Side-chain changes in a nanobody against a TNase-like protein

The target was a TNase-like domain-containing protein from Caudoviricetes sp.

Target sequence: MKLLLALLIFLPINSYSEEQIKILRIIDADTILVSAPFMPAPLKKQMPMRLSNVDTPNINRWANCGNEAILGEEAKKYVESLIKKSKKQQVKIVGYDKYGRWLGQIYLDGKSISDSLIEKKFARPYYGGKKQSWCNK

Starting nanobody (both chains numbered sequentially): QVQLQESGGGLVQAGGSLRLSCVASGRIGSILTAVWFRQAPGKERKFVAAIQGGNIFYAESVKGRFTISRDNAKNTVHLQMNSLKPEDTAVYYCHSFFAGMDRAYWGKGTQVTVSS

Co-folded model of the target and the binder:
């Protein structure tokens, strides 16, 4: 007479989350709408994220001059092109700004878009305080 | 590797209190978002309480009885549970999102049993 052992199948507790933060759209060169699909209601799943430690030219009515508006639009298009060309996109949140927006960084195929923006002169390093004008010269 | 571990569960009589803790270890920054969920046997996992930035949220069923808090220096989230009811019986899970990360992480859960 064979004893039938009941096999209890325990699913392992997974400590990893389901999905990572995703880029939804580019608002301007340093402001990106992102989604955190792991956020339950009533928490916000979609939030504007400011790129940490950079300043980019403003666009539209927020620009202080026509040259700033042009440069800001060019910077935005450059970010859009980098994202379109990339195969791997990673968004890392580093904190909150004083307005409750996320502060973070974006890596495209391992390269920071903040570094790419600075290299192209579409951004300046920024660590707080008074921002330099984009309108001089 | 990020790991979350809940503690402070157990058996308590109705009307009693428990304090749950969720301790995070690994290469992590500060807690940006922390969520408590609970799951009763045969039921879906349900939202209990959360901190998101400077905002605190509670499920209606626990408002006034439960208090969520965090200690970023210790990478710890707490859930103070007062006036416990048999309906609070569940496995309680923490779900936390940290600075420097691109996703949230689940804890392993702690059992809370409230007897009548």
């Amino acid at each position: 007479m064979k004893l039938l052992l009941a096999l209890l199948i325990f699913l392992p507790i997974n400590s990893y989350s389901e999905e990572q933060i995703k880029i939804l759209r580019i608002i301007d060169a340093d402001t990106i709408l992102v989604s955190a699909p792991f956020m339950p209601a009533p928490l916000k799943k979609q939030m504007p994220m400011r790129l940490s430690n950079v300043d980019t030219p403003n666009i539209n009515r927020w620009a202080n001059c026509g040259n700033e508006a042009i440069l800001g639009e060019e910077a935005k298009k450059y970010v859009e092109s980098l994202i379109k060309k990339s195969k791997k996109q990673q968004v890392k949140i580093v904190g909150y700004d004083k307005y409750g927006r996320w502060l973070g960084q974006i890596y495209l195929d391992g390269k920071s878009i903040s570094d790419s923006l600075i290299e192209k002169k579409f951004a300046r390093p920024y660590y707080g305080g008074k921002k330099q004008s984009w309108c001089n010269k | 590797q990020v790991q979350l571990q809940e503690s402070g569960g157990g058996l308590v009589q109705a009307g009693g209190s428990l304090r749950l803790s969720c301790v995070a270890s690994g290469r992590i920054g500060s807690i940006l978002t922390a969520v408590w969920f609970r799951q009763a046997p045969g039921k879906e996992r349900k939202f209990v309480a959360a901190i998101q930035g400077g905002n605190i949220f509670y499920a209606e069923s626990v408002k006034g009885r439960f208090t969520i808090s965090r200690d970023n220096a210790k990478n710890t989230v707490h859930l103070q549970m007062n006036s416990l009811k048999p309906e609070d019986t569940a496995v309680y899970y923490c779900h936390s999102f940290f600075a420097g990360m691109d996703r949230a992480y689940w804890g392993k859960g702690t059992q809370v049993t409230v007897s009548s």

Nothing here was measured: every structure and outcome is a computed prediction.

Against the target, Leu32Arg/Arg103Tyr made for a much worse predicted binder than the starting design, which remained the best so far, or incumbent. Leu32 in CDR1 had rested on the target's Ile93, Gly95 and Tyr96, and Arg103 in CDR3 on its Ser17 and Gln20. The variant could not be placed reliably. A charge may suit the largely nonpolar patch at position 32 poorly, but either change could have been responsible.

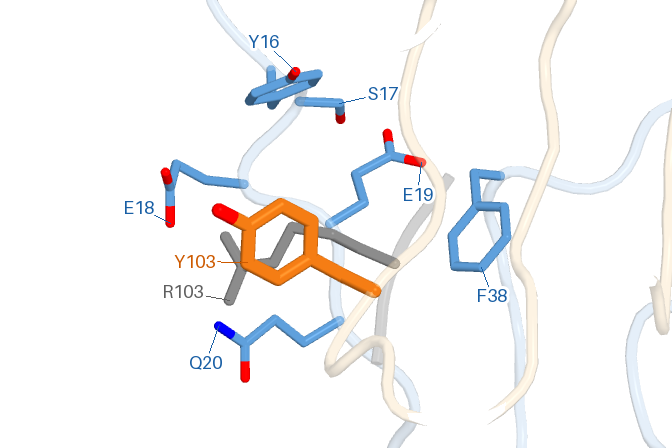
Arg103Tyr near target Tyr16, Ser17, Glu19 and Gln20, with the old side chain gray, the new one orange and target residues blue. These views use one predicted model apiece and draw its polar contacts as dashes; the text counts only contacts that most of the models share.

Between Leu32Tyr/Phe57Leu and the incumbent, the predicted advantage lay heavily with the incumbent. Tyrosine brought a ring and a hydroxyl to position 32, while leucine replaced a CDR2 ring that had lain against the target's Pro42 and Leu43. No dependable binding geometry emerged, leaving no new contacts to explain the loss.

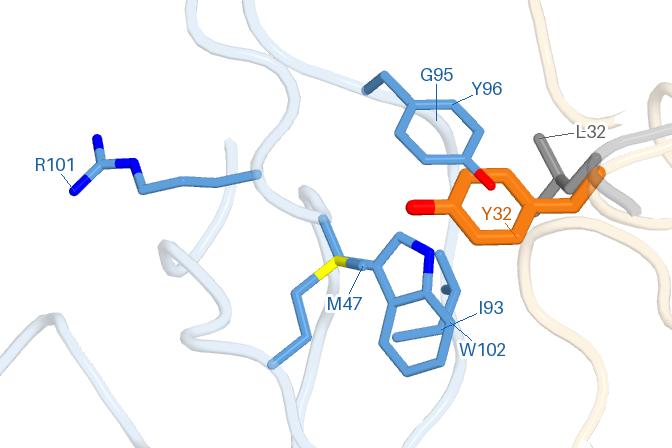
Leu32Tyr, laid onto the earlier design's pose, near target Ile93, Gly95, Tyr96 and Trp102.

With Gly53Asn/Phe97Asn, the binder was predicted to hold the target less firmly. Phe97 in CDR3 had touched the target's Ile21, Phe38, Met39 and Ile93, whereas the small, polar asparagine reached only Phe38. Asn53 in CDR2 formed hydrogen bonds to target Gly100 and Trp102, but the binder shifted and its Leu32 lost a backbone hydrogen bond to Tyr96. The new polar contacts apparently could not offset these losses.

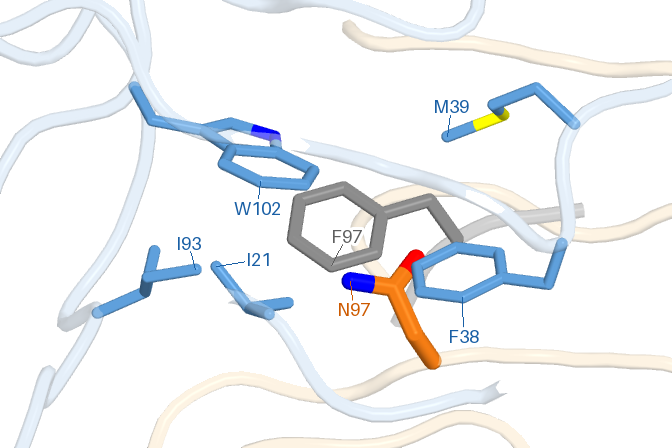
Phe97Asn among target Ile21, Phe38, Met39, Ile93 and Trp102.

Leu32Thr/Tyr105Asn made for a far worse binder in the prediction. The shorter threonine kept only target Gly95, giving up Ile93 and Tyr96. Tyr105 in CDR3 had merely grazed target Tyr16, and asparagine found no lasting partner. The thinner packing at position 32 was the more visible cost, though the tyrosine might also have supported its own loop.

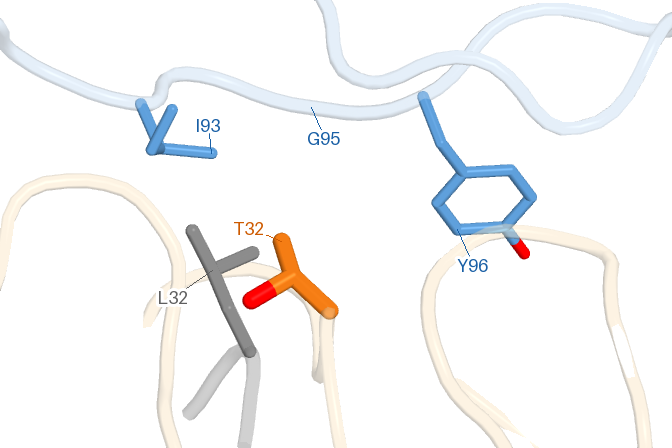
Leu32Thr beside target Ile93, Gly95 and Tyr96.

Set against the incumbent, Leu32Phe/Phe97Met had the predicted advantage and took its place. Phe32 kept all of leucine's contacts, and its larger ring also reached the target's Trp102. The flexible, nonpolar Met97 retained Ile21, Phe38 and Ile93 while releasing Met39. Nearby, the binder's His95, Arg103 and Ala104 gained contacts with target Glu19. The two changes may have let the loops settle better, but neither could be credited alone.

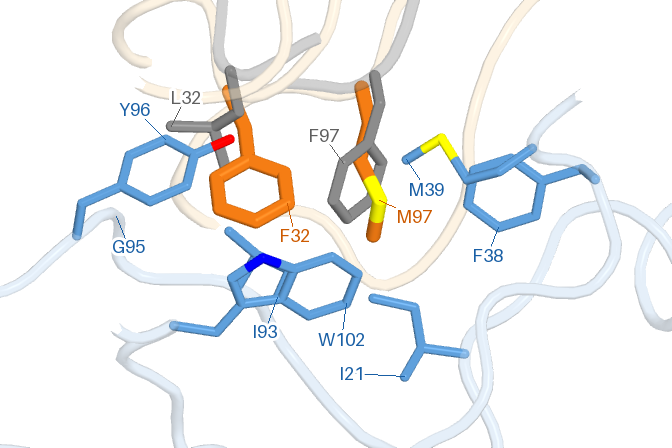
Leu32Phe/Phe97Met with target Ile21, Phe38, Met39, Ile93, Gly95, Tyr96 and Trp102.

With His95Tyr/Gly100Val, the modelled hold on the target was much weaker. In CDR3, Tyr95 still touched target Phe38 but lacked histidine's hydrogen bond to Glu19, and the binder's Ala104 and Trp106 lost their bonds to that glutamate too. Val100 preserved glycine's backbone bond to target Ile93, though Phe32 lost its bond to Tyr96. The bulkier residues may have disturbed this network.

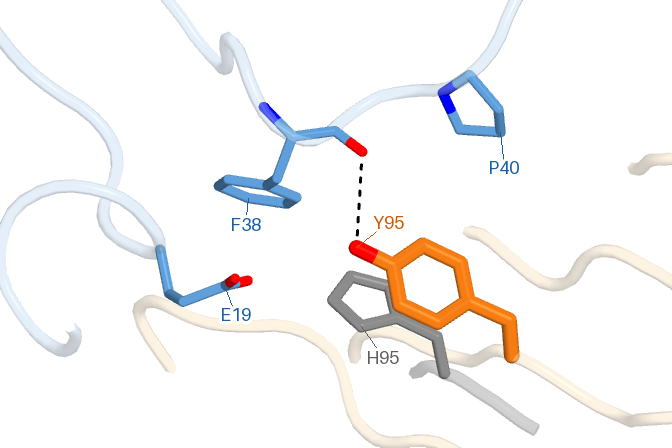
His95Tyr beside target Glu19, Phe38 and Pro40.

Against the target, Val35Pro/Ala104Val yielded a far poorer predicted binder. Val35 in CDR1 had met the target's Pro40, while Ala104 had lain against Phe38 and bonded backbone to backbone with Glu19. The variant had no trustworthy placement. Proline, lacking a backbone NH, could have disrupted the nanobody's strand, or the branched valine could have crowded position 104.

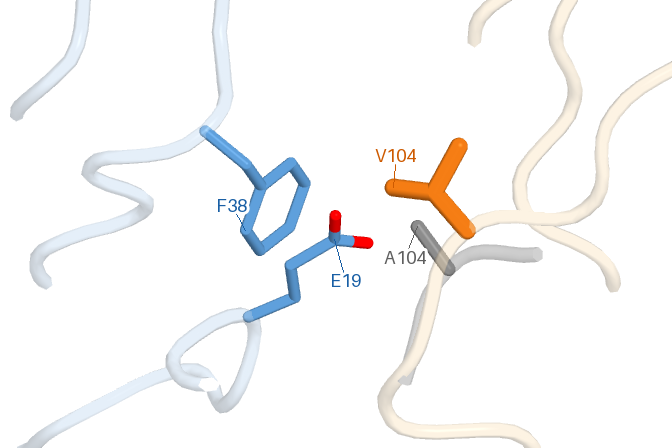
Ala104Val next to target Glu19 and Phe38.

For Gln52Met/His95Phe versus the incumbent, the computed advantage went to the incumbent. Both changes removed hydrogen-bonding side chains: Gln52 in CDR2 had bonded to the backbone of target Lys44, and His95 to Glu19. The binder shifted, with Met52 touching Leu43 and Tyr96, and Phe95 touching Met39, Pro40 and Leu43. Extra nonpolar contact seemed a poor substitute for those directional bonds.

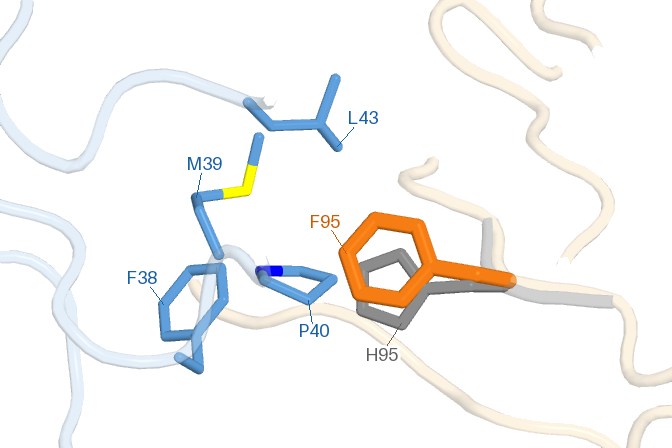
His95Phe, with the old binder laid onto the new pose, near target Phe38, Met39, Pro40 and Leu43.

With Thr33Tyr/Phe57Ile, the binder was expected to grip less firmly. Thr33 in CDR1 had touched only target Met39, and tyrosine added Phe38 and Leu43. However, Ile57 kept Pro42 without Leu43, and the binder's His95 lost both Glu19 and Phe38. The large ring at position 33 may have gained its contacts at a neighbor's expense.

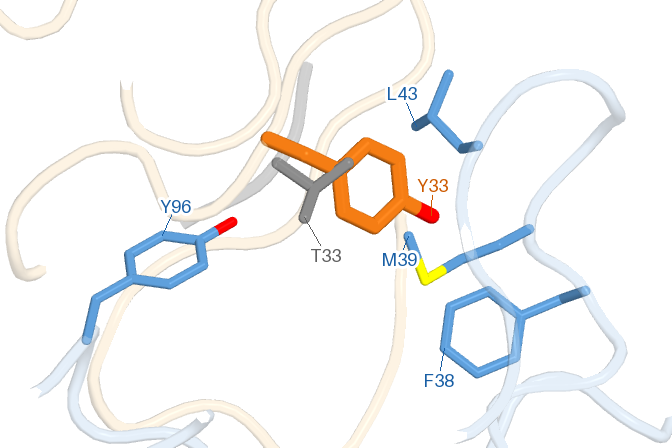
Thr33Tyr among target Phe38, Met39, Leu43 and Tyr96.

Phe32Met/Arg103Tyr produced a much worse binder by prediction, with no reliable placement on the target. It removed the ring that reached target Trp102, along with the arginine that now lay against Tyr16, Glu19 and Gln20. A positive charge plausibly suits the neighborhood of Glu19, but both Arg103Tyr variants also changed position 32, so the blame remained shared.

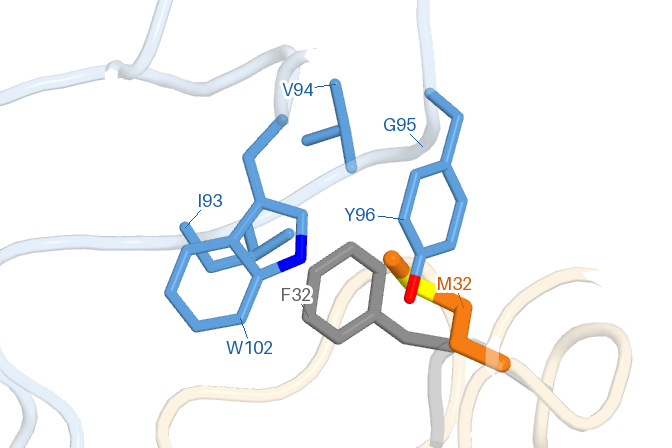
Phe32Met near target Ile93, Gly95, Tyr96 and Trp102.

Compared with the incumbent, Thr33Val/Phe57Tyr came out ahead in predicted binding and was carried forward. Val33 touched target Met39 as threonine had, and Tyr57 kept Pro42 and Leu43, so the contacts did not explain the gain. Replacing a hydroxyl with a methyl beside methionine could have helped, adding nonpolar surface with almost no added bulk.

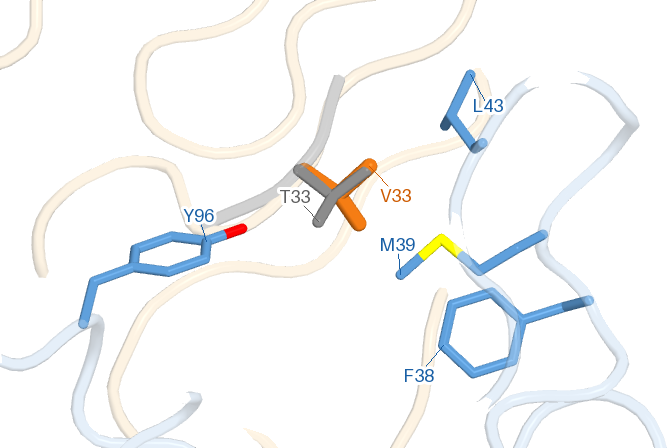
Thr33Val with target Phe38, Met39, Leu43 and Tyr96.

With Phe32Met/Val35Phe, the predicted grip loosened. Met32 kept the target's Ile93, Gly95 and Tyr96 but not Trp102. Phe35 spread from Pro40 onto Phe38 and Met39, while the binder's Gln52 and His95 lost their hydrogen bonds to Lys44 and Glu19. Once more, added bulk near Met39 coincided with lost contacts elsewhere.

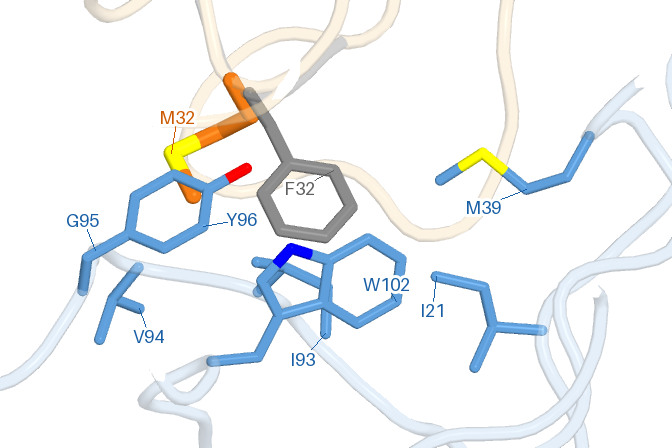
Phe32Met near target Ile93, Gly95, Tyr96 and Trp102.

Against the target, Val33Trp/Ala104Ser made for a worse modelled binder. Trp33 extended from target Met39 to Pro40 and Leu43, and Ser104 added a side-chain hydrogen bond to Glu19 while losing Phe38. The binder shifted, and its Val35 and Phe47 came away from Pro40, suggesting that tryptophan was too large for the space.

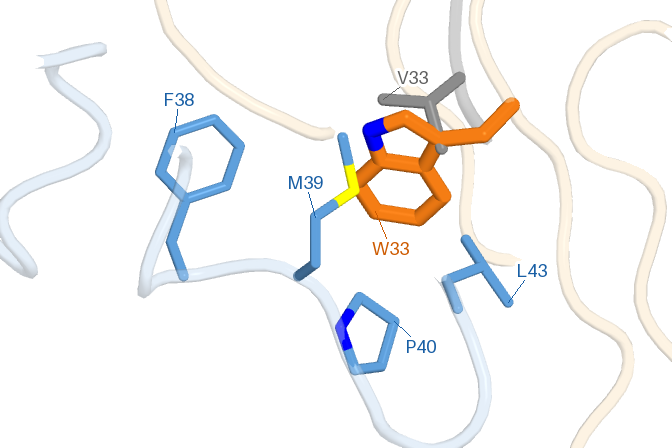
Val33Trp against target Phe38, Met39, Pro40 and Leu43.

Ala99Val/Asp102Ile versus the incumbent was roughly a tie in predicted binding, and the incumbent stayed. In CDR3, Val99 packed against target Val94, which alanine had only brushed. Ile102 gave up aspartate's hydrogen bond to Gln90 but lay along Gln90, Val91 and Lys92. Added packing may have balanced the lost bond.

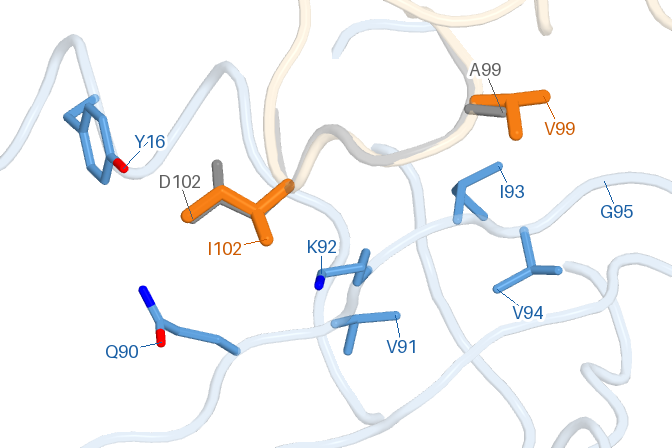
Ala99Val/Asp102Ile along the target strand from Gln90 to Gly95.

With Phe32Leu/Tyr57Lys, the binder held the target far less firmly in the model. Restoring leucine removed position 32's contact with target Trp102. Lys57 still touched Pro42 and Leu43, but brought a charge to a nonpolar patch close to the target's own Lys44, which may have deepened the loss. The binder's Phe47 also slipped off Leu43.

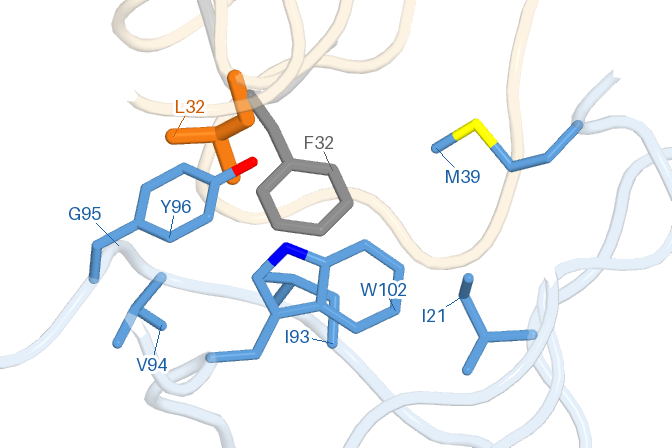
Phe32Leu near target Ile93, Gly95, Tyr96 and Trp102.

Ala50Gly/Tyr57Asn left the binder about unchanged in predicted strength, and was not adopted. Gly50 in CDR2 lost alanine's contact with target Leu43, while Asn57 retained Pro42 and Leu43. A ring at position 57 thus appeared dispensable, at least alongside glycine at position 50.

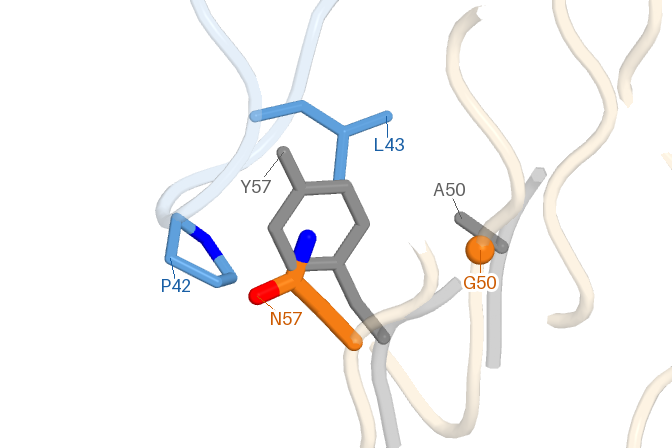
Ala50Gly/Tyr57Asn beside target Pro42 and Leu43.

Between Phe32Leu/Met101Phe and the incumbent, the prediction favored the incumbent. Leu32 again fell short of target Trp102. Phe101 in CDR3 preserved the backbone bond to Ile93, but its ring added no packing, and the binder's Gln52 and Asp102 lost hydrogen bonds to Lys44 and Gln90. Met97 reached Trp102 instead, apparently without making up the difference.

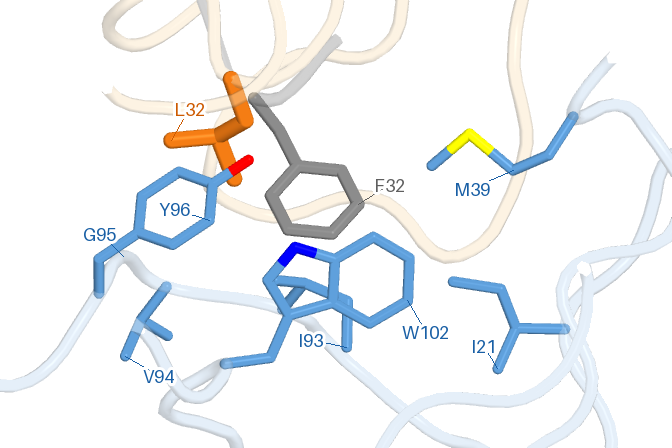
Phe32Leu with target Ile93, Gly95, Tyr96 and Trp102.

The best design overall carried Leu32Phe/Thr33Val/Phe57Tyr/Phe97Met. It was predicted to bind better than the start, with a confidently modelled interface.

Final sequence: QVQLQESGGGLVQAGGSLRLSCVASGRIGSIFVAVWFRQAPGKERKFVAAIQGGNIYYAESVKGRFTISRDNAKNTVHLQMNSLKPEDTAVYYCHSMFAGMDRAYWGKGTQVTVSS

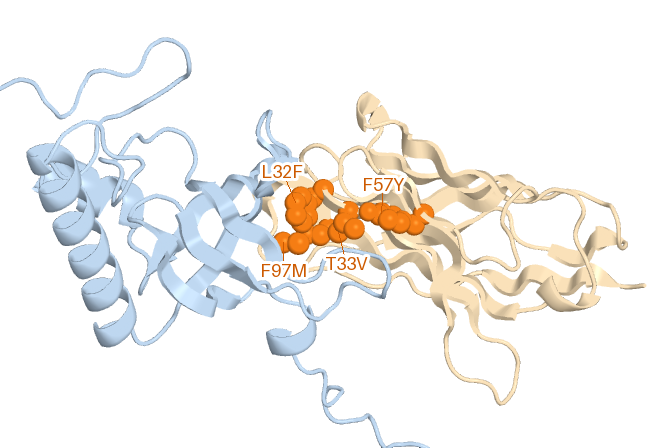
The final complex, with the target pale blue, the binder pale orange and the side chains that differ from the start as orange spheres.

For this target, the predictions favored close nonpolar packing held in register by hydrogen bonds. At binder position 32 they favored phenylalanine, spanning target Ile93, Gly95, Tyr96 and Trp102; every variant that replaced it fared worse, though always with a second change. Methionine suited position 97, against target Ile21, Phe38 and Ile93. Compact valines suited positions 33 and 35 beside target Met39 and Pro40, with the framework's Phe37 and Phe47 also covering Pro40. Position 57 did well with tyrosine and tolerated asparagine, while positions 50, 99 and 102 also showed some latitude.

The favored polar contacts joined the binder's His95, Trp106 and Ala104 backbone to target Glu19, with Arg103 alongside, and its Gln52 to the backbone of target Lys44. Backbone bonds from binder positions 32 and 53 to Tyr96, and from 100 and 101 to Ile93, completed the interface. As far as paired changes can show, the predictions argued against large rings at 33, 35 and 95, positive charges at 32 and 57, proline at 35, asparagine at 97 and tyrosine at 103, and against gaining contact at one position by displacing its neighbors.